Designing a minibinder against an isocitrate lyase/PEP mutase family protein

This site asks a binder to satisfy the backbone hydrogen bonds of an exposed strand while covering nonpolar side chains bordered by acidic loops. The target is a bacterial protein of the isocitrate lyase/PEP mutase family. All structures and binding effects described here are computed, not measured.

Target sequence: MKKTTFFKKLILDEEILILPGAFDALSAKIIEQVGFKAVTLGGYPASASLLGKPDVSLLTLTEMVNHTKNIVEAVDIPVFADGDTGHGNVTNVIRTVREFEKIGVAGLFIEDQLFPKRCGHMEGKKVIPTEEMIPKIKAAVDTRIDQDLVIMARTDALAVYGISIDYSPCWDESLCDIRYY

Starting minibinder, 92 residues: GRRLALAAVVDDDDDDDDDGKIESVSVEVDDDNKAKVILEIDGIIVIVEANLPKNVTDKEIKKVLKYAVAYAKASSKFGLRHLSMTAIKALR

Structure prediction before any mutation:
């Protein structure tokens, strides 16, 4: 079974999926050895590991992809990658998805925080409007070569606006419909 | 804000090995559904932070805690003391 298909099945399963965060190949191997079914990598652990700095858009797409590749190569379990904001606009999102898919991730997430990102949970964090986020999600979904590659959209709207936005219907182009909470 | 204080139930393993012996466990869940699991393993403090989904059940929290303990034990042998994980639950 392809890693993308397996990971998609894990996410859609009724059973809760537990995703430990790796920050390098060693931590990914430990996660696999413990018996976790998948592993994720966040921008904050990558930035701290590579640069010793907070996640404020200092890592390039290429740096993130190369770091994630080391993790993918270290384990046999699915890797769920950090696509950041897509590293720019729709055109950048297309490249981001292609680069991550090429290295063999099982999925990636893209968030709606305004680029460049602010550190932590702090005030001054901004999100793009939903009318800008939806085209980015659709571009990510449409550019996939493997239709089982998982695209997850994350929102910071609760932290910024005090409301929740559910972009999850947009991971499938036939179901793209925004829910507000 | 919302806060959940959960007693972590970790059965002491019967291996009686010298490594990875858990001396204490504490758990707190904050208003953002982030669980902070603090373990003392062989005199060393290990922290596991877990992001929980909105509709997590008590049974599912117990499962997350069980994995957090296993992750902390394996990681402590390599000197890793601050760990993270996320729990995902499909919407129904």
């Amino acid at each position: 079974m392809k890693k993308t298909t397996f990971f998609k099945k894990l996410i859609l399963d009724e059973e809760i999926l537990i995703l430990p965060g790796a920050f390098d190949a060693l931590s990914a191997k430990i996660i696999e050895q413990v018996g976790f079914k998948a592993v994720t990598l966040g921008g904050y652990p990558a930035s701290a590991s590579l640069l010793g700095k907070p996640d404020v858009s200092l890592l390039t797409l290429t740096e993130m992809v190369n770091h994630t590749k080391n993790i993918v190569e270290a384990v046999d379990i699915p890797v769920f990658a950090d696509g950041d904001t897509g590293h720019g606009n729709v055109t950048n999102v297309i490249r981001t998805v292609r680069e991550f898919e090429k290295i063999g991730v099982a999925g990636l997430f893209i968030e709606d925080q305004l680029f460049p990102k602010r550190c932590g949970h702090m005030e001054g964090k901004k999100v793009i409007p939903t009318e800008e986020m939806i085209p980015k999600i659709k571009a990510a979904v449409d550019t996939r070569i493997d239709q089982d590659l998982v695209i997850m959209a994350r929102t910071d709207a609760l932290a910024v606006y005090g409301i929740s936005i559910d972009y999850s219907p947009c991971w499938d182009e036939s179901l793209c419909d925004i829910r507000y909470y | 804000g919302r806060r959940l204080a959960l007693a972590a139930v970790v059965d002491d393993d019967d291996d009686d090995d010298d490594d990875g012996k858990i001396e204490s466990v504490s758990v707190e869940v904050d208003d953002d559904n982030k669980a902070k699991v603090i373990l003392e393993i062989d005199g060393i403090i290990v922290i596991v932070e877990a992001n929980l989904p909105k509709n997590v059940t008590d049974k599912e929290i117990k499962k997350v805690l069980k994995y957090a303990v296993a992750y902390a034990k394996a990681s402590s042998k390599f000197g890793l003391r601050h760990l993270s994980m996320t729990a995902i639950k499909a919407l129904r």

The binder's fourth strand pairs with the target, joining the backbones of Ser84, Thr86 and Ile88 to target Gly21, Leu19 and Leu17. Alongside it, the binder's helix covers a nonpolar surface that includes target Ile18, Ile31 and Phe36. Each variant is made from, and compared with, the best design so far, called the reference.

If you make F78Y and L80Y in the starting binder, predicted binding goes up. In the binder's loop, Leu80 rests against target Phe23, whereas Tyr80 also reaches Leu26, Ser27 and Ile30 and hydrogen-bonds to Asp24 and the Ser27 backbone. On the helix, residue 78 keeps target Ile30 but loses Leu26. Tyr80's ring and hydroxyl plausibly suit this partly polar patch, though neither mutation is tested alone. Both are carried forward.

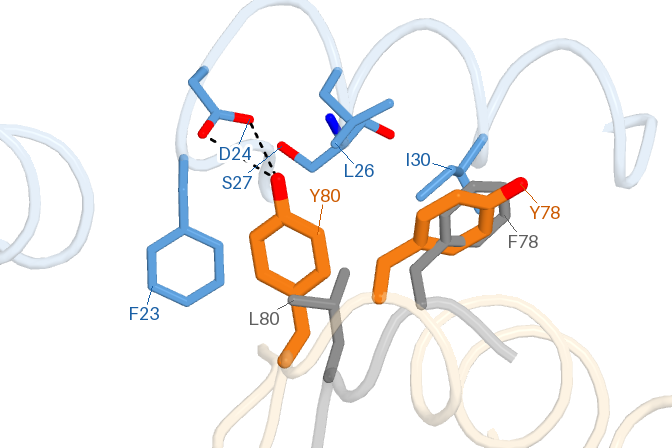
L80Y and F78Y, with old side chains in gray, new ones in orange, and target Phe23, Asp24, Leu26, Ser27 and Ile30 in blue. The close-ups each come from a single predicted structure, whose polar contacts are dashed; the text counts only contacts that most of the models share.

Binding-wise, the P53F and Y78L variant is predicted to be severely impaired. In the reference, loop residue Pro53 sits against target Ile16, and Tyr78 against Ile30. The variant cannot be placed reliably on the target, so contacts do not reveal which mutation is responsible.

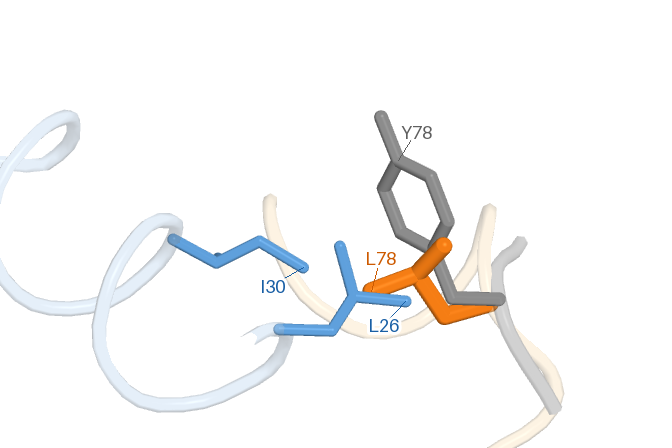
Y78L beside target Leu26 and Ile30.

The computed outcome for L83W and L91Y is a large loss. On the binder's strand, Leu83 only grazes target Phe23, while Trp83 packs against Phe23 and Ser27. Loop residue 91 stays peripheral. Binder Tyr71 loses its contact with target Pro20 and its hydrogen bond to Gly21, suggesting that the added bulk disturbs existing packing.

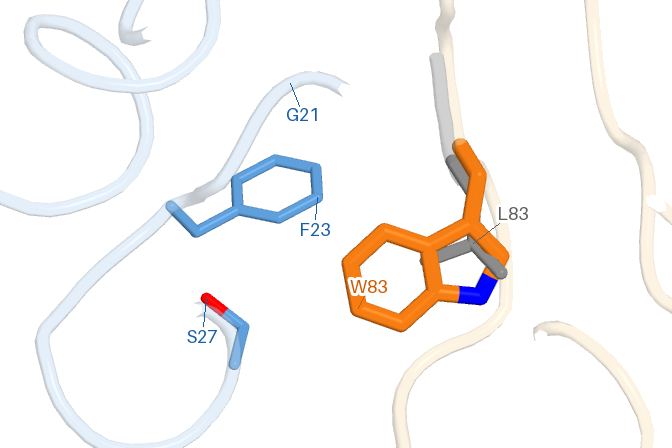
L83W with target Gly21, Phe23 and Ser27.

If you make A90N and R92M, modelled binding stays about where it is. In the binder's tail, Asn90 keeps alanine's contact with target Leu12 and hydrogen-bonds to its backbone. Met92 trades arginine's salt bridge with target Glu14 for contact with Trp171. These changes may offset each other, and neither is kept.

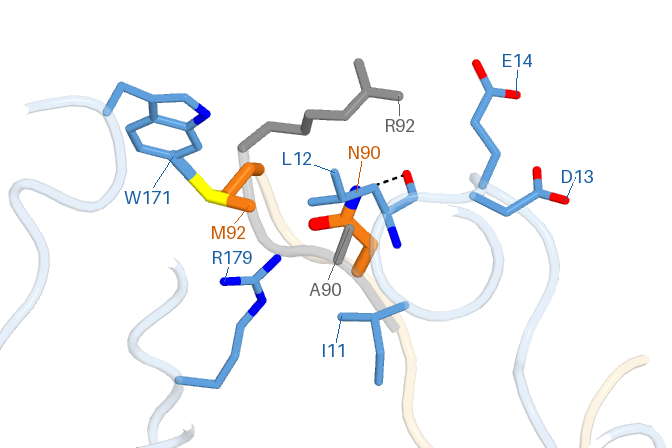
A90N and R92M near target Leu12, Glu14 and Trp171.

In predicted binding, the E60D and L91F variant is essentially unchanged. The shorter acid on the binder's helix still meets target Ile16. Phe91 finds no lasting partner where leucine brushes target Asp166 and Arg179, so its ring appears to add little. The reference stands.

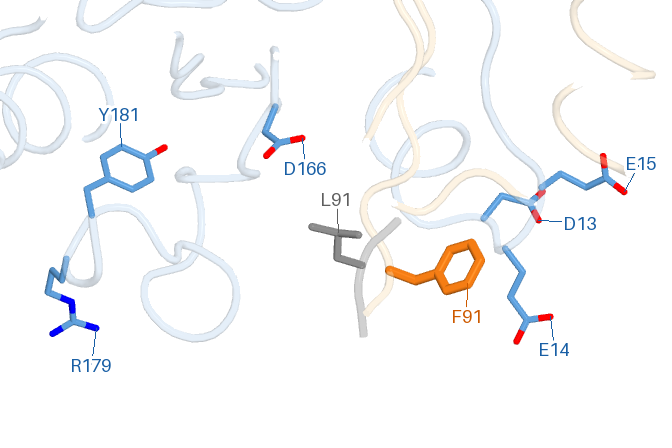
L91F with target Asp166, Arg179 and Tyr181.

For H82Y and T86W, the computed outcome against the reference is a wash. Both sit on the binder's strand, where residue 82 skims target Phe23 before and after. Trp86 preserves the backbone bond to target Leu19 and adds contact with Thr40, so there seems to be room here but little reward for filling it.

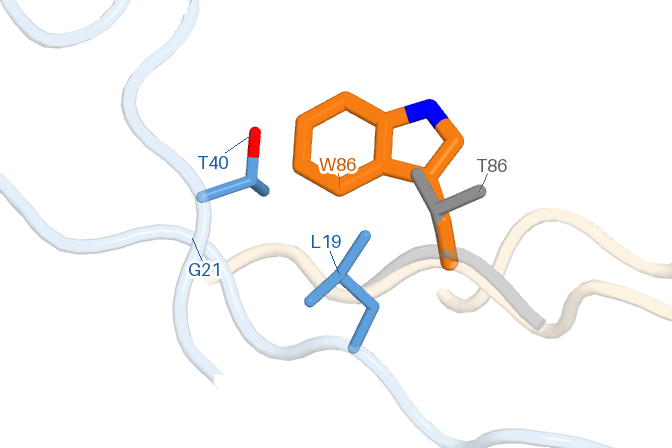
T86W beside target Leu19, Gly21 and Thr40.

Make E60R and R92F, and predicted binding drops sharply. One mutation reverses a helix charge beside target Ile16, and the other removes the arginine that pairs with target Glu14. No dependable bound structure emerges. Since the Met92 variant loses that salt bridge harmlessly, its removal alone is an unlikely explanation.

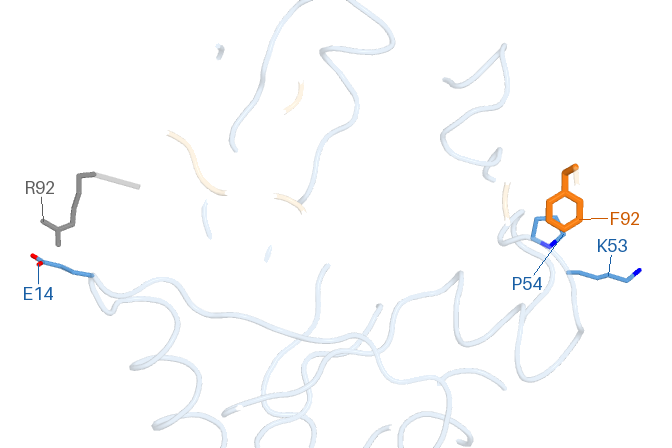
R92F overlaid on the reference pose, with target Glu14, Lys53 and Pro54.

Binding-wise, the A74L and S84Y variant is modelled as about unchanged. On the helix, Leu74 packs against target Ile30, Gln33 and Val34, a surface alanine hardly reaches. Tyr84 keeps the strand's bond to target Gly21 and adds Phe23 and Tyr44. Binder Arg92 loses its salt bridge, but the contacts do not clearly explain why the extra packing brings no gain.

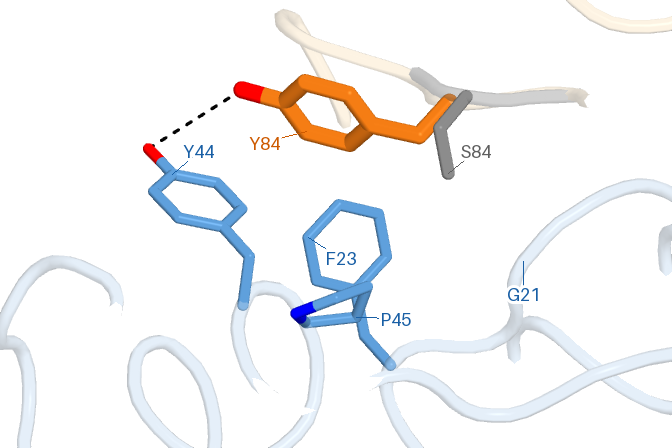
S84Y among target Gly21, Phe23, Tyr44 and Pro45.

The predicted outcome for P53Q and K54Y is a loss. Gln53 gives up proline's contact with target Ile16, and Tyr54 loses lysine's faint touch on Tyr181. Proline's rigid, nonpolar ring may help seat this binder loop, although the two mutations cannot be separated.

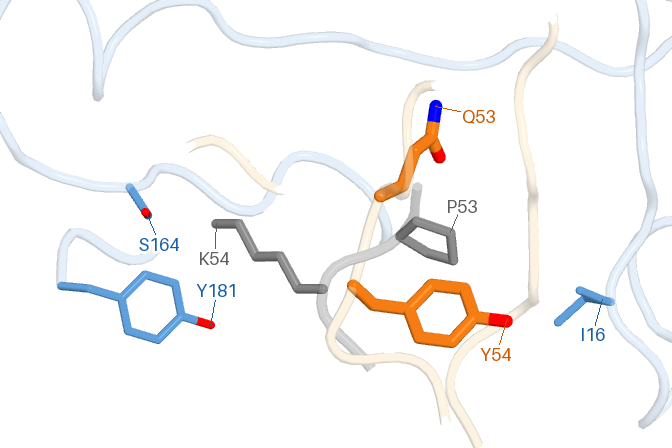
P53Q and K54Y with target Ile16, Ser164 and Tyr181.

If you make T86I and A90K, computed binding holds roughly steady. Ile86 retains threonine's strand pairing and adds packing against target Leu19, Thr40, Phe80 and Tyr167. Lys90 meets target Leu12 as alanine does, while binder Arg92 loses its salt bridge. Position 86 again seems to matter mainly through its backbone.

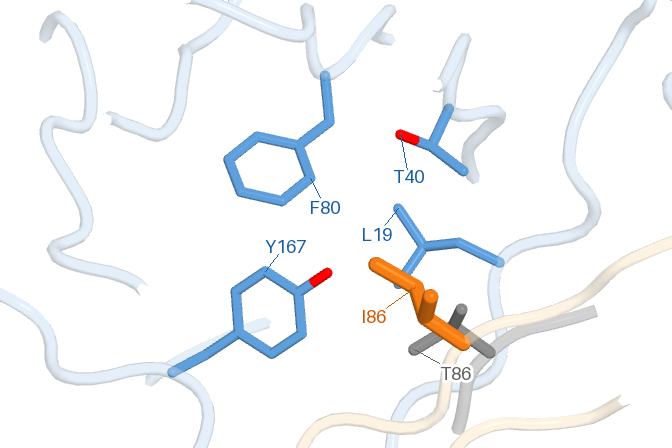
T86I among target Leu19, Thr40, Phe80 and Tyr167.

The Y78M and A87E variant is expected to bind far more weakly, and its placement is uncertain. In the reference, Tyr78 touches target Ile30 and strand residue Ala87 lies against Ile16. Pushing a carboxylate against that nonpolar side chain could be costly, but the helix mutation may contribute.

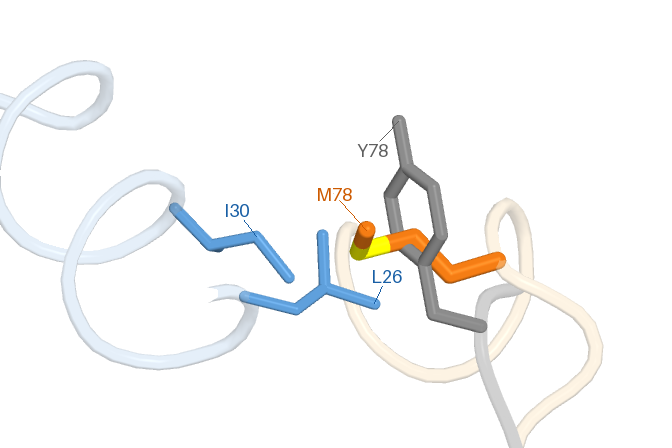
Y78M overlaid on the reference pose, beside target Leu26 and Ile30.

For Y80D and L91V, the modelled outcome is a large loss. Asp80 retains only target Phe23, forfeiting tyrosine's wider packing and hydrogen bonds, and probably puts negative charge near target Asp24. Val91 makes no stable contact, and binder Arg92 loses its salt bridge. Position 80 is the likelier cause, though it is not isolated.

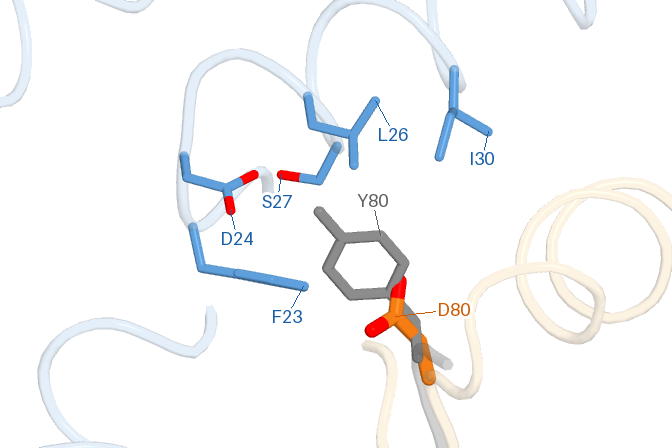
Y80D with target Phe23, Asp24, Leu26, Ser27 and Ile30.

If you make M85Q and A87M, predicted binding falls steeply, leaving no trustworthy complex to inspect. On the binder's strand, glutamine brings a polar amide where Met85 covers target Pro20, and methionine adds bulk where Ala87 meets Ile16. Either could upset the strand pairing.

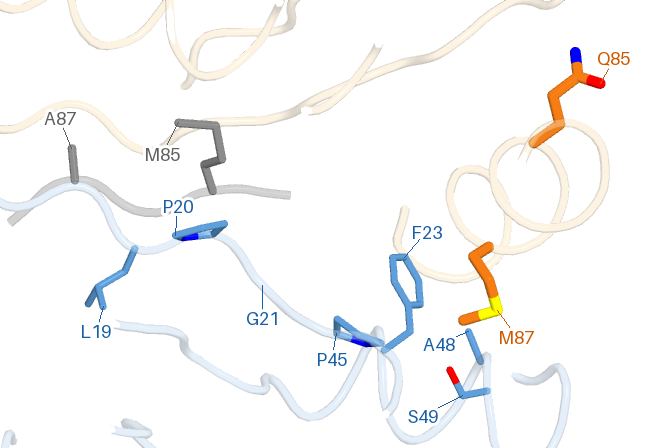
M85Q and A87M overlaid on the reference pose, with target Leu19, Pro20, Gly21 and Phe23.

In computed binding, the L83K and A87K variant is greatly impaired. Its bound position is unresolved, but these strand sites neighbour target Phe23 and Ile16 in the reference, poor surroundings for charge. Every Ala87 replacement so far accompanies a large loss, suggesting a need for a small residue, although each comes with another mutation.

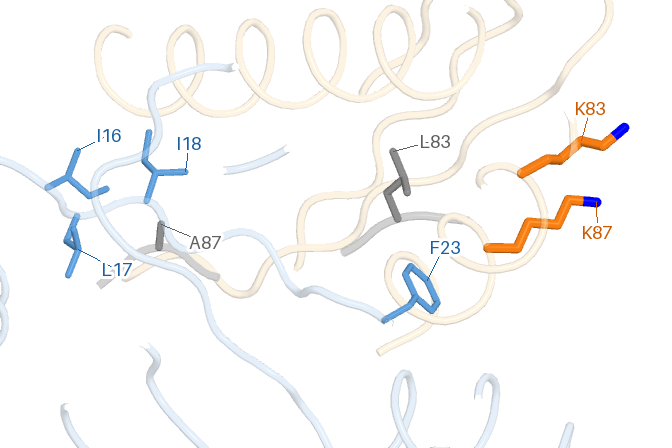
L83K and A87K overlaid on the reference pose, with target Ile16, Leu17, Ile18 and Phe23.

The predicted outcome for A70R and L91D is a wash. Helix residue 70 only brushes target Val34 in either form, and Asp91 has no steady partner, so both charges can probably stay in water. The salt bridge from binder Arg92 again disappears without evident cost. The reference still carries only F78Y and L80Y.

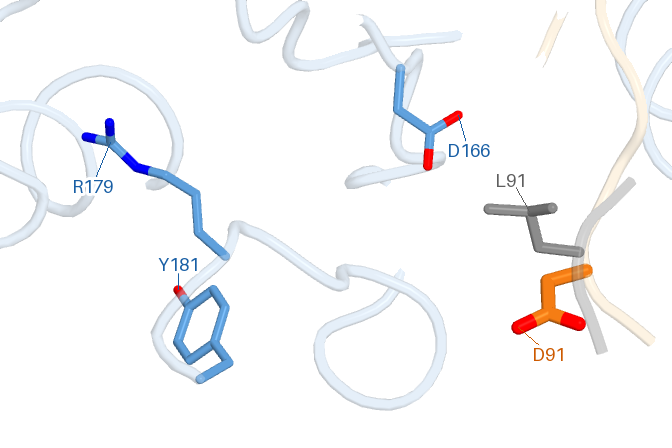
L91D with target Asp166, Arg179 and Tyr181.

If you make Y67W and S75M, modelled binding goes up. Trp67 keeps tyrosine's contacts with target Ile18 and Phe36 and extends to Val34 and Gly35. Where Ser75 scarcely reaches target Ile30, Met75 packs against Phe23, Ser27 and Ile30. Broader nonpolar coverage by the helix plausibly outweighs the contacts lost by binder Lys63 and Tyr80. The gain belongs to the pair, and both enter the reference.

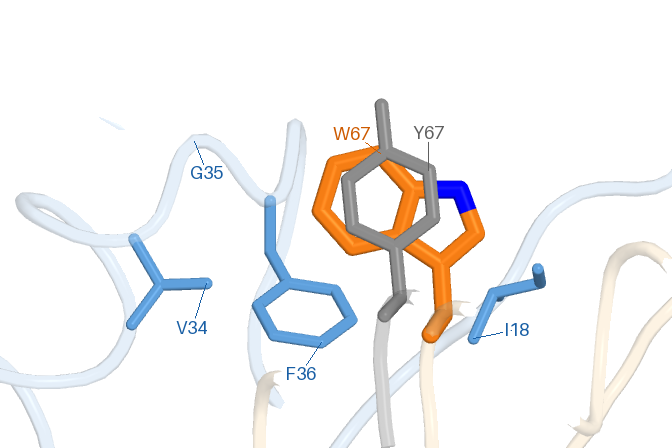
Y67W beside target Ile18, Val34, Gly35 and Phe36.

Binding-wise, the K54R and Y78A variant is predicted to roughly match this new reference. Loop residue 54 gains only a glancing contact with target Ser164, while Ala78 surrenders most of tyrosine's packing on Ile30. The ring appears dispensable here, perhaps because binder Met75 also covers that residue. Neither mutation is kept.

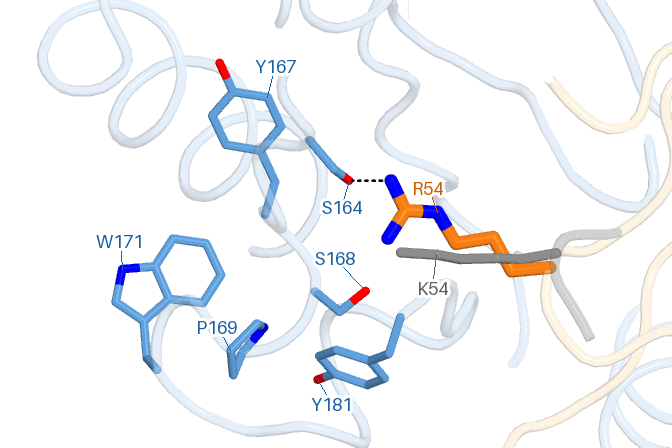
K54R with target Ser164, Tyr167, Trp171 and Tyr181.

The computed outcome for A74L and K89N is a loss. Leu74 again meets target Ile30, Gln33 and Val34. In the tail, Lys89 only skims target Ile16, whereas Asn89 packs against it and hydrogen-bonds to the backbones of Asp13, Glu14 and Glu15. However, the binder shifts, and its Pro53 and Ala87 lose target Ile16 while Met75 loses Phe23. The new contacts seem not to repay those displaced.

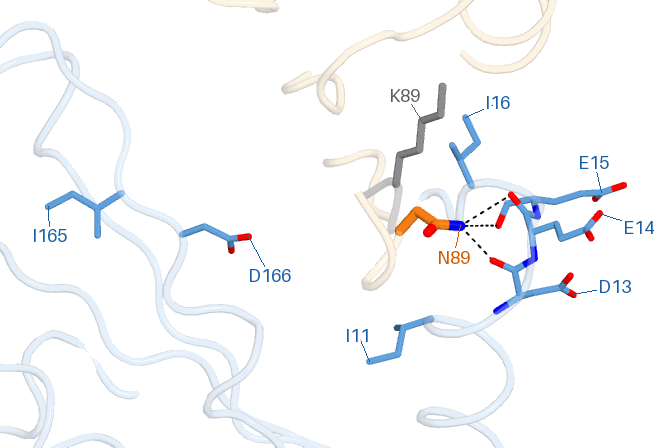
K89N near target Asp13, Glu14, Glu15 and Ile16.

The best design overall carries Y67W, S75M, F78Y and L80Y. It is predicted to bind far better than the start, and its interface is modelled with confidence.

Final sequence: GRRLALAAVVDDDDDDDDDGKIESVSVEVDDDNKAKVILEIDGIIVIVEANLPKNVTDKEIKKVLKWAVAYAKAMSKYGYRHLSMTAIKALR

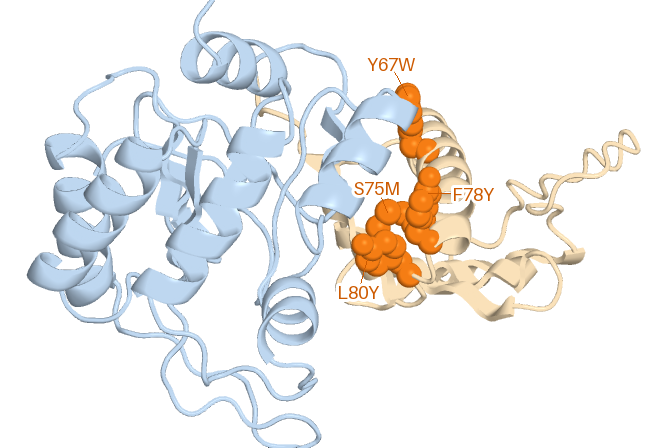
The final complex, with the target in pale blue, the binder in pale orange and side chains that differ from the start as orange spheres.

The predictions favor a binder that pairs its backbone at 84, 86 and 88 with the target's strand and covers the adjacent surface with large aromatic or nonpolar side chains. Trp67 and Tyr71 lie over target Phe36, Met75 spans Phe23 and Ile30, and Tyr80 offers a ring to Phe23 and a hydrogen bond to Asp24. They also favor keeping compact Pro53 and Ala87 against target Ile16, and nonpolar Met85 over Ile18 and Pro20. Because the mutations come in pairs, these individual preferences remain inferences.

Extra packing at binder positions 74, 84 and 86 brings no predicted gain in the pairs tried, and the salt bridge from Arg92 appears optional. The changes to avoid are larger or charged residues at 87, an acid at 80, and additions that pull Tyr71 or the residues around target Ile16 out of place. Tryptophan or lysine at 83, glutamine at 85 and arginine at 60 also warrant caution.